Biochemist: The target is a DUF6415 family natural product biosynthesis protein from Streptomyces.

Target sequence: MSDTREMASGTAPLDLATMREAVDRLLDPDAVPDALPPVREELVTLTLQIRGHLQLILSELEQSIGRLQPGSVCRYTLRQCLWEAHSRLEAQPSSRYGGEVGHARRLARVLRALCEHYEQMAQPPS

Starting binder: DELMREVYNVLSPYDIKDLKNNAKALEKYLKAGDYIGFLEYLQNEGFKKLAGVFAFVYYNHGPERLVEVYEELKAVQ

Co-folded model of the target and the binder:
Amino acid sequence: MSDTREMASGTAPLDLATMREAVDRLLDPDAVPDALPPVREELVTLTLQIRGHLQLILSELEQSIGRLQPGSVCRYTLRQCLWEAHSRLEAQPSSRYGGEVGHARRLARVLRALCEHYEQMAQPPS
Amino acid sequence: DELMREVYNVLSPYDIKDLKNNAKALEKYLKAGDYIGFLEYLQNEGFKKLAGVFAFVYYNHGPERLVEVYEELKAVQ
């Protein structure tokens, strides 16, 4: 019934592939990301999707962070990423820092980091 | 080195790429001894895992260790 890969919540695992698709659209790892930003309609859609993904993954990771060893690099780093995610969700686009595209890309970078944390917490330590 | 094992466990190839792409700016802070500026640069530019790792190292192990970790990560292939 339950899946032992869960972050102790007992719910279905997060769909990281869907989250990463939205991230990759904004951060395109194989191209010059600054050359061809998404058209405005797609940018609005991606921003909303990434915000929704952030809310989901934040909820899951905040429930799971207590399982990390106090004083560990992983727990400290995750706490910092969670704080940044909350801050970015409250932030507004700034023309000085790339406007709506820059804002969306910063959200995407935080989401990418949180996806990596979620995935790493499911793996044995190396 | 237990610290480095933990650092490598947290960081991904994306983090290493970000560090290398920003080495000129980061090394300017290190050469000036401006470790707080180094940390703030990482935070403000959105390099979240790097910012967290280096803040951890700085506050728990000190600035000399921060420089050692930076140089080791920069050397990663």

Structural biologist: All structures and binding outcomes here are computed, not measured.

Biochemist: What does N21R+A55S do to the binder?

Structural biologist: The starting design has no reliable pose, so its contacts are unknown. Predicted binding is improved, and this variant becomes the parent. S55, in helix 4, hydrogen-bonds to target Y76 and may anchor the binder, while R21 makes no lasting contact.

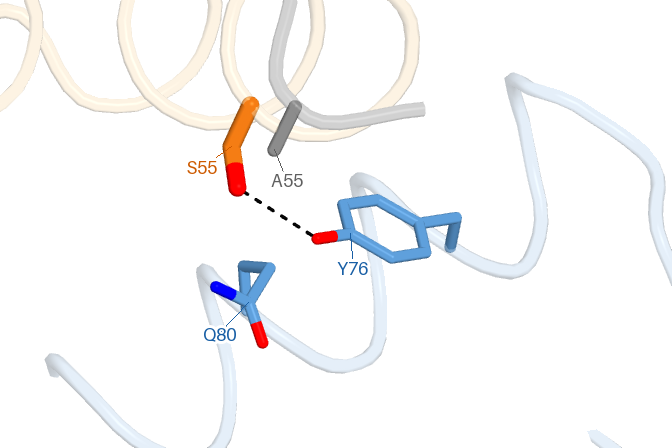
A55S near target Y76 and Q80, with the old side chain gray, the new orange and target residues blue. Here and below, any dashes link polar atoms that lie close in one sampled model; some don't hold up in repeat predictions, and the text doesn't count them.

Biochemist: And V10I+G46W+G52S?

Structural biologist: V10 rests against target V73, C74 and T77. G46 grazes target R109, and G52 grazes target Y76, T77 and Q80. The variant is far inferior by the score and has no dependable pose. The larger residues may not fit.

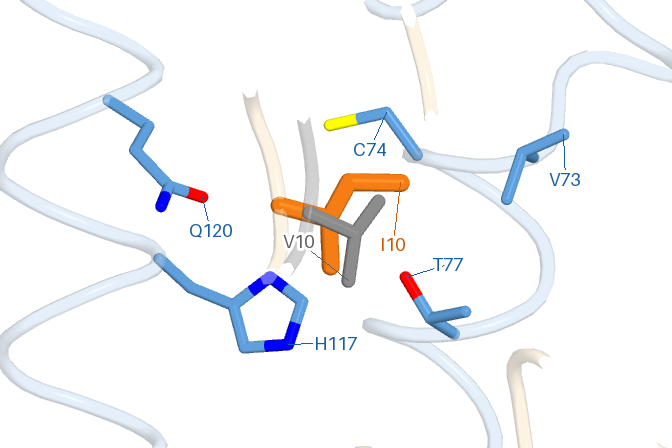
V10I near target V73, C74 and T77.

Biochemist: What about Y14R+F56M?

Structural biologist: Y14 lies against target R112, and F56 against target S72, V73 and Y76. Predicted binding is greatly reduced, with no convincing pose. Losing aromatic packing and putting arginine beside arginine could both contribute.

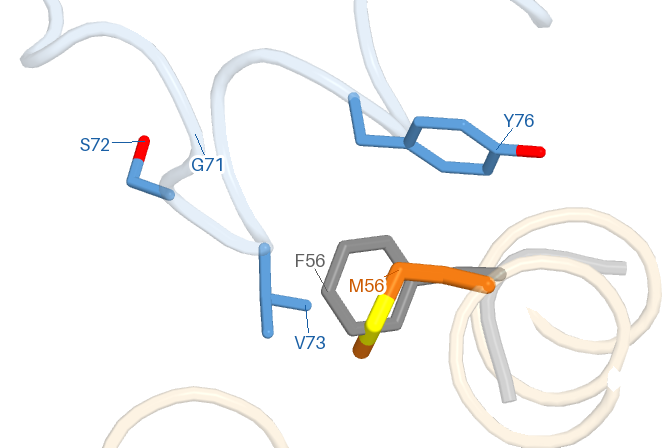
F56M near target S72, V73 and Y76.

Biochemist: How does K49F+G52L fare?

Structural biologist: K49 touches target T77 and A113 and forms a salt bridge with E116, while G52 skims the same T77. The predicted effect is strongly negative, and the pose becomes uncertain. Lost charge pairing and crowding are plausible causes.

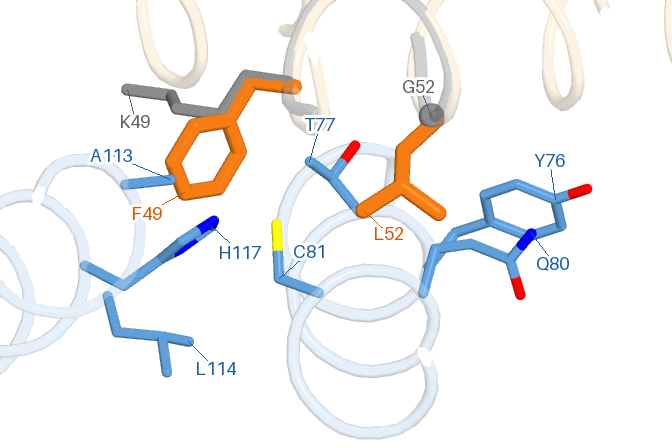
K49F+G52L laid onto the parent's pose, near target T77, Q80 and A113.

Biochemist: And E6I+Q43A+K49A?

Structural biologist: E6 hydrogen-bonds to the target's V73 backbone, Q43 bonds to target E84 and R88, and K49 pairs with target E116. Predicted binding is sharply reduced. No reliable pose remains, perhaps because the replacements lack polar side chains.

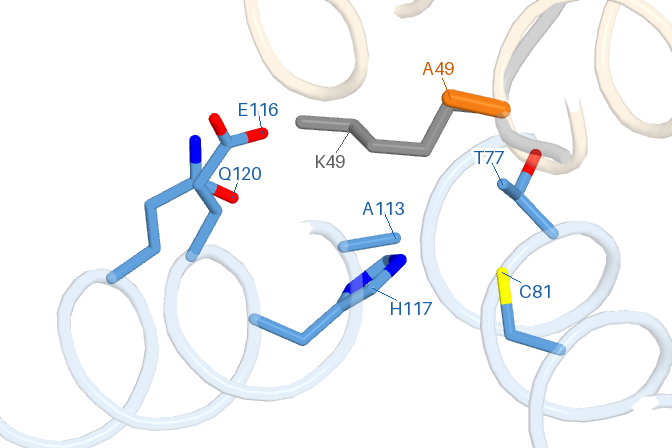
K49A laid onto the parent's pose, near target T77, A113 and E116.

Biochemist: What happens with K49M+F56W?

Structural biologist: K49 bridges to target E116, and F56 covers target V73 and Y76. This one is inferior by the score. M49 touches target T77, A113 and H117, and W56 hydrogen-bonds to the target's G71 backbone. That apparently cannot offset losing the salt bridge and binder E6's hydrogen bond.

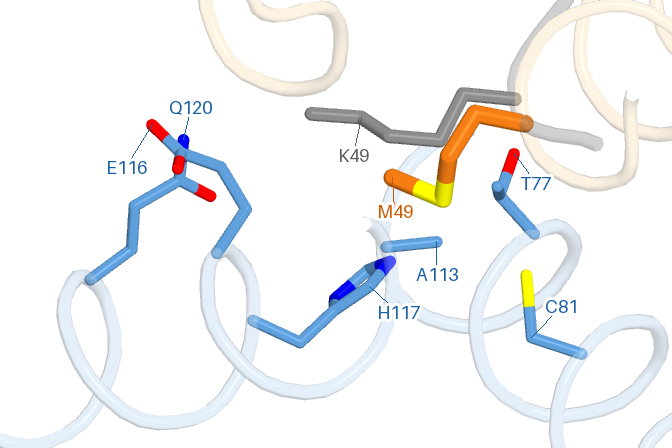
K49M near target T77, A113, E116 and H117.

Biochemist: And A23R+E45M+K48P?

Structural biologist: A23 has no stable contact, and E45's backbone bonds to target R109. K48 pairs with target E84 but sits near the target's positive R88. Predicted binding is greatly improved, giving a new parent. P48 nestles against target C81, E84 and V110, M45 meets target Y97, and R23 stays free. Binder N44 and G46 gain backbone hydrogen bonds to target R88 and R109. Proline may steady the start of helix 4 and relieve repulsion, though its contribution isn't isolated.

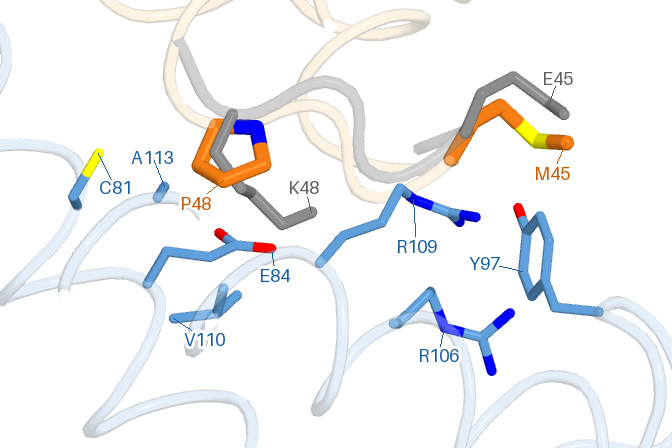
K48P+E45M near target C81, E84, Y97 and V110.

Biochemist: What does D18E+F47Y+K49R do?

Structural biologist: D18 and K49 pair with target R112 and E116, and F47 leans on target R109. The predicted effect is strongly negative. R49 hydrogen-bonds to target H117, but both salt bridges go and Y47 disengages. Even conservative swaps seem to upset the geometry.

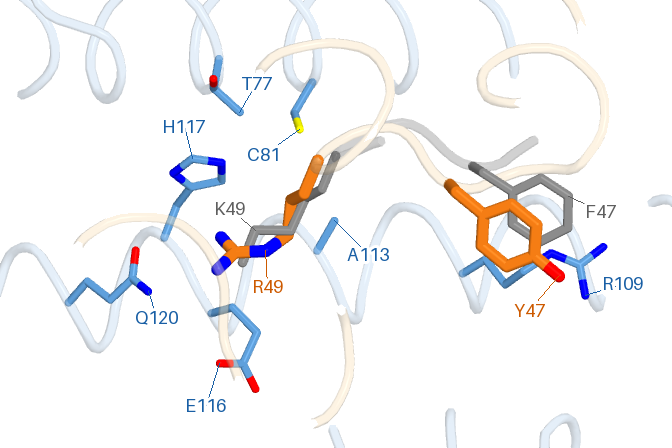
K49R+F47Y near target R109, E116 and H117.

Biochemist: And M45Q+P48W+G52N?

Structural biologist: M45 contacts target Y97 and R109, P48 sits on target C81, E84 and V110, and G52 just brushes the surface. By the score, it is far inferior. W48 touches target E84 and V110, N52 meets target T77 and Q80, and Q45 hardly reaches the target. Backbone bonds to target R88 and R109 vanish, suggesting that bulk displaces this segment.

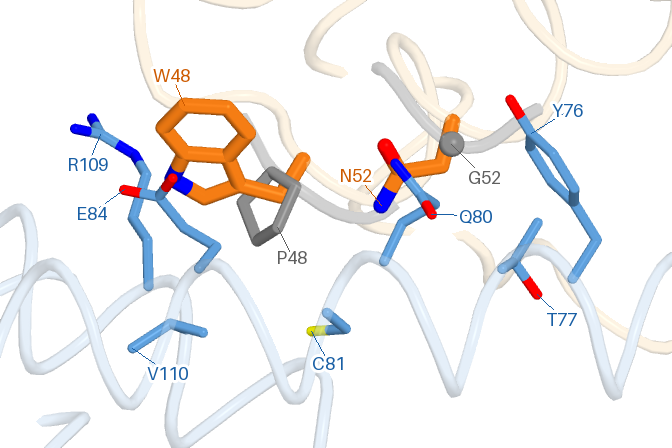
P48W+G52N near target T77, Q80, E84 and V110.

Biochemist: How about A51R+S55L+E64K?

Structural biologist: Of these, only S55 has a steady contact, with target Y76. The variant is superior by the score and becomes the parent. R51 hydrogen-bonds to target Q80 and lies against W83, L55 spans target Y76 and Q80, and K64 stays free. Broader coverage of that target helix probably helps.

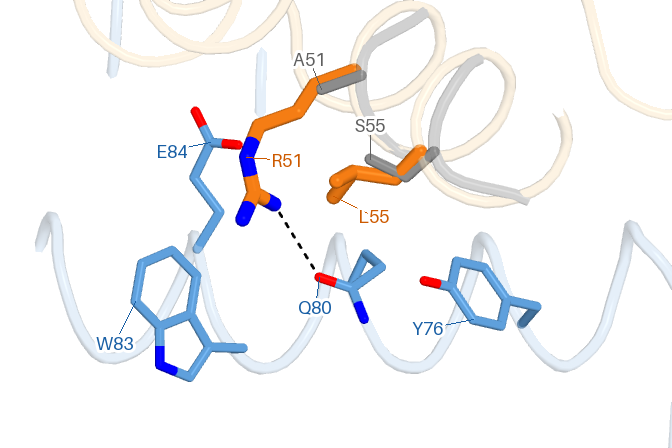
S55L+A51R near target Y76, Q80 and W83.

Biochemist: And V10W+Y14W+G52L?

Structural biologist: V10 fits against target V73, C74 and T77, Y14 meets target R112, and G52 makes only glancing contact. Predicted binding is greatly reduced. W14 adds target P29 and L52 presses on target T77 and Q80, but W10 keeps only T77, and binder E6 lets go. Overfilling is a likely cause.

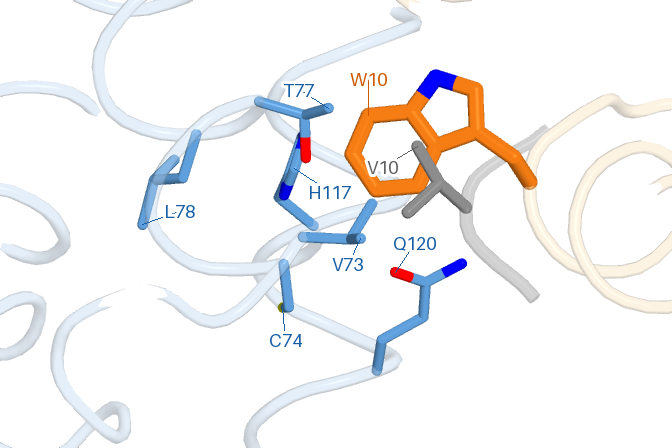
V10W near target V73, C74 and T77.

Biochemist: What comes of M45P+P48Y+L55K?

Structural biologist: M45 touches target Y97 and R109, P48 now meets target R109 and V110, and L55 covers target Y76 and Q80. The predicted effect is negative. Y48 adds target E84 and K55 hydrogen-bonds to target Q80, but P45 scarcely makes contact. Lost backbone bonds to target R88 and R109 may outweigh the gains.

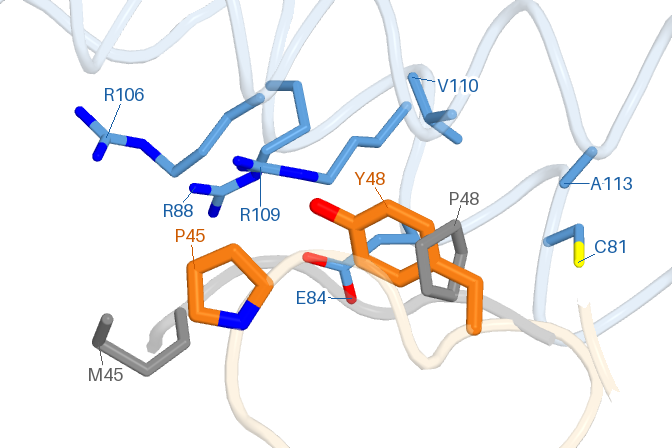
P48Y+M45P near target E84, R109 and V110.

Biochemist: And Q43D+K49E+L55E?

Structural biologist: Q43 contacts target W83 and R88, K49 pairs with target E116, and L55 rests on target Y76 and Q80. Predicted binding is reduced. D43 forms a salt bridge with target R88, E49 bonds to target H117, and E55 to target Y76 and Q80. However, D43 lies near target E84 and the E116 bridge is gone, so the added negative charge may be unwelcome.

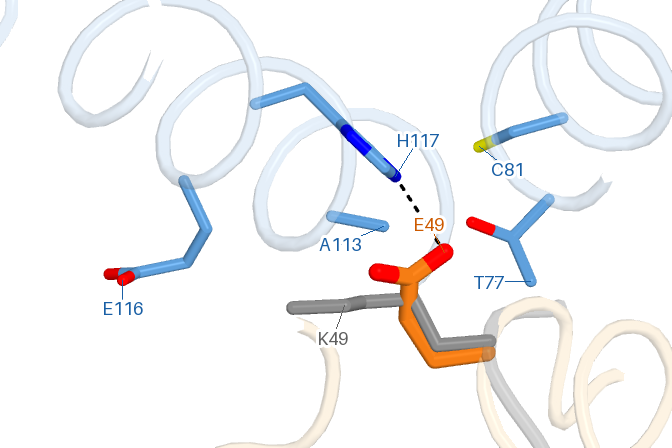
K49E near target A113, E116 and H117.

Biochemist: What about N9L+D18Y+N44V?

Structural biologist: N9's backbone bonds to target Q120, D18 pairs with target R112, and N44 hydrogen-bonds to target Y97. Predicted binding is essentially unchanged, so the parent stays. L9 keeps the backbone bond, Y18 meets target R109, and V44 touches target Y97. The lost polar contacts seem dispensable or compensated.

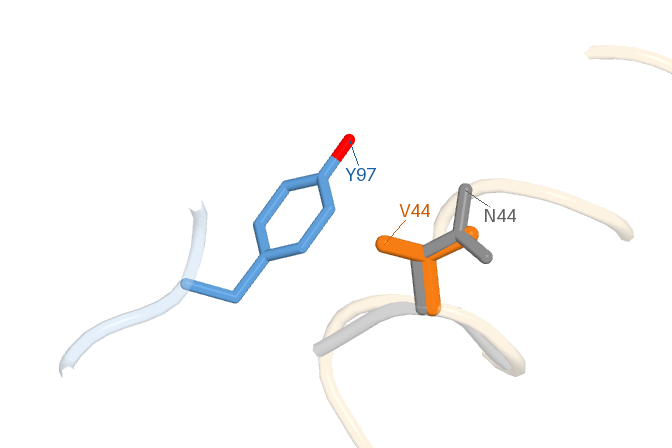
N44V beside target Y97.

Biochemist: And F47I+R51F+L55I?

Structural biologist: F47 contacts target R109, R51 holds target Q80 and W83, and L55 spans target Y76 and Q80. It comes out inferior by the score. I47 disengages, F51 only grazes target Q80, and I55 keeps just target Y76. The smaller contact surface probably explains it.

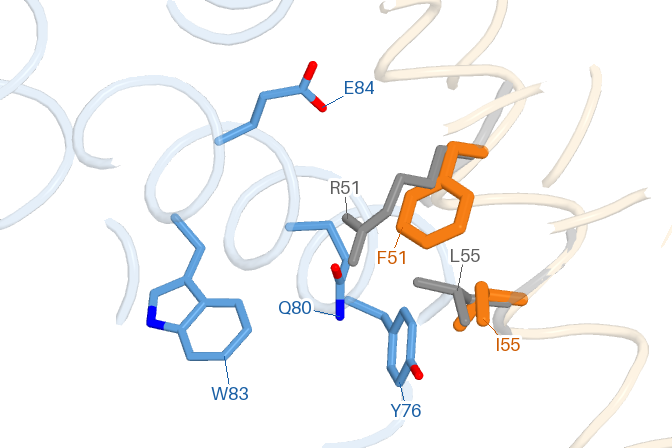
L55I+R51F near target Y76, Q80 and W83.

Biochemist: How does Q43T+P48L+L55F do?

Structural biologist: Q43 meets target W83 and R88, P48 target R109 and V110, and L55 target Y76 and Q80. The predicted effect is strongly negative. T43 keeps only its backbone bond to target R88, L48 trades target R109 for E84, and F55 loses target Q80. Binder N44 and M45 also leave target Y97, suggesting a shifted fit.

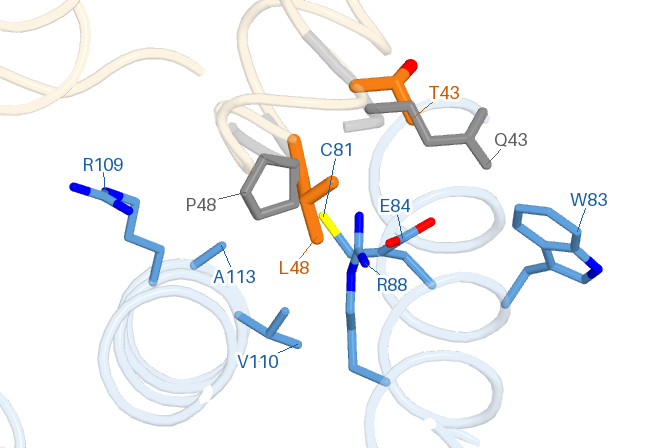
P48L+Q43T near target W83, E84, R88 and V110.

Biochemist: And D18E+K49L+L55I?

Structural biologist: D18 and K49 bridge to target R112 and E116, while L55 lies across target Y76 and Q80. Predicted binding is much reduced. E18 skims target R109, L49 touches target C81 and A113, and I55 retains only target Y76. Binder S12 also loses its bond to target E116, and leaving that acid unpartnered may be costly.

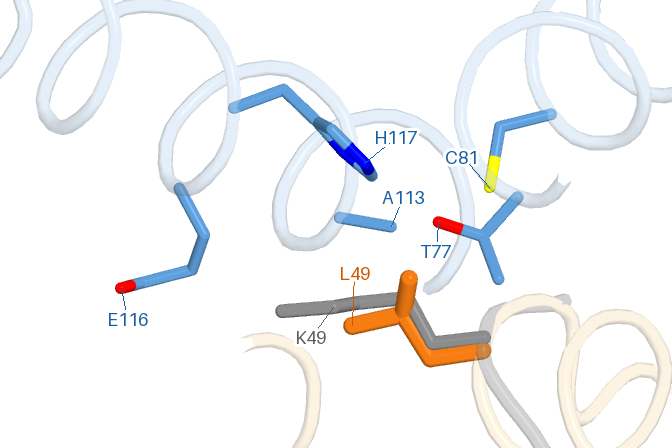
K49L near target C81, A113 and E116.

Biochemist: Which design is best overall?

Structural biologist: The one carrying N21R+A23R+E45M+K48P+A51R+A55L+E64K. It is far superior to the start by the score, with a confidently predicted interface.

Its sequence: DELMREVYNVLSPYDIKDLKRNRKALEKYLKAGDYIGFLEYLQNMGFPKLRGVFLFVYYNHGPKRLVEVYEELKAVQ

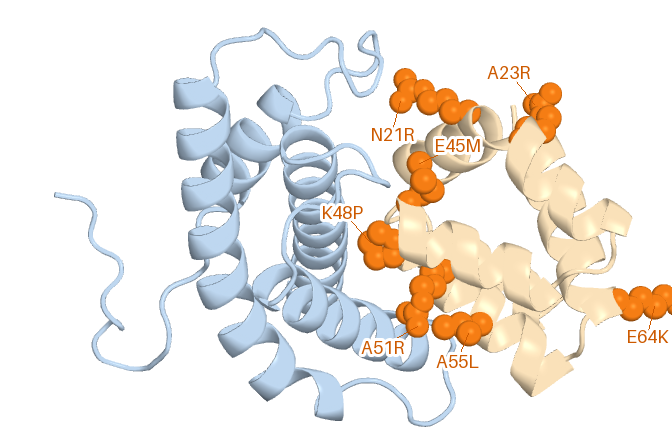
The final complex, target pale blue and binder pale orange, with side chains that differ from the start as orange spheres.

Biochemist: So what does this target want from a binder?

Structural biologist: The predictions favor an interface built around helix 4: proline at 48 against target V110, lysine at 49 pairing with target E116, arginine at 51 reaching target Q80 and W83, and leucine at 55 and phenylalanine at 56 around target Y76. Alongside these, they favor a compact V10 and a hydrogen-bonding E6 at target V73, aromatic Y14 and F47 against target R112 and R109, and backbone bonds from binder residues 43, 45 and 46 to target R88 and R109.

Binder positions 9, 18 and 44 appear to tolerate some change. The predictions disfavor replacing K49, adding bulk at 10, 48 or 52, and making the contact face more acidic. Since the mutations come in groups, each single-position preference remains an inference.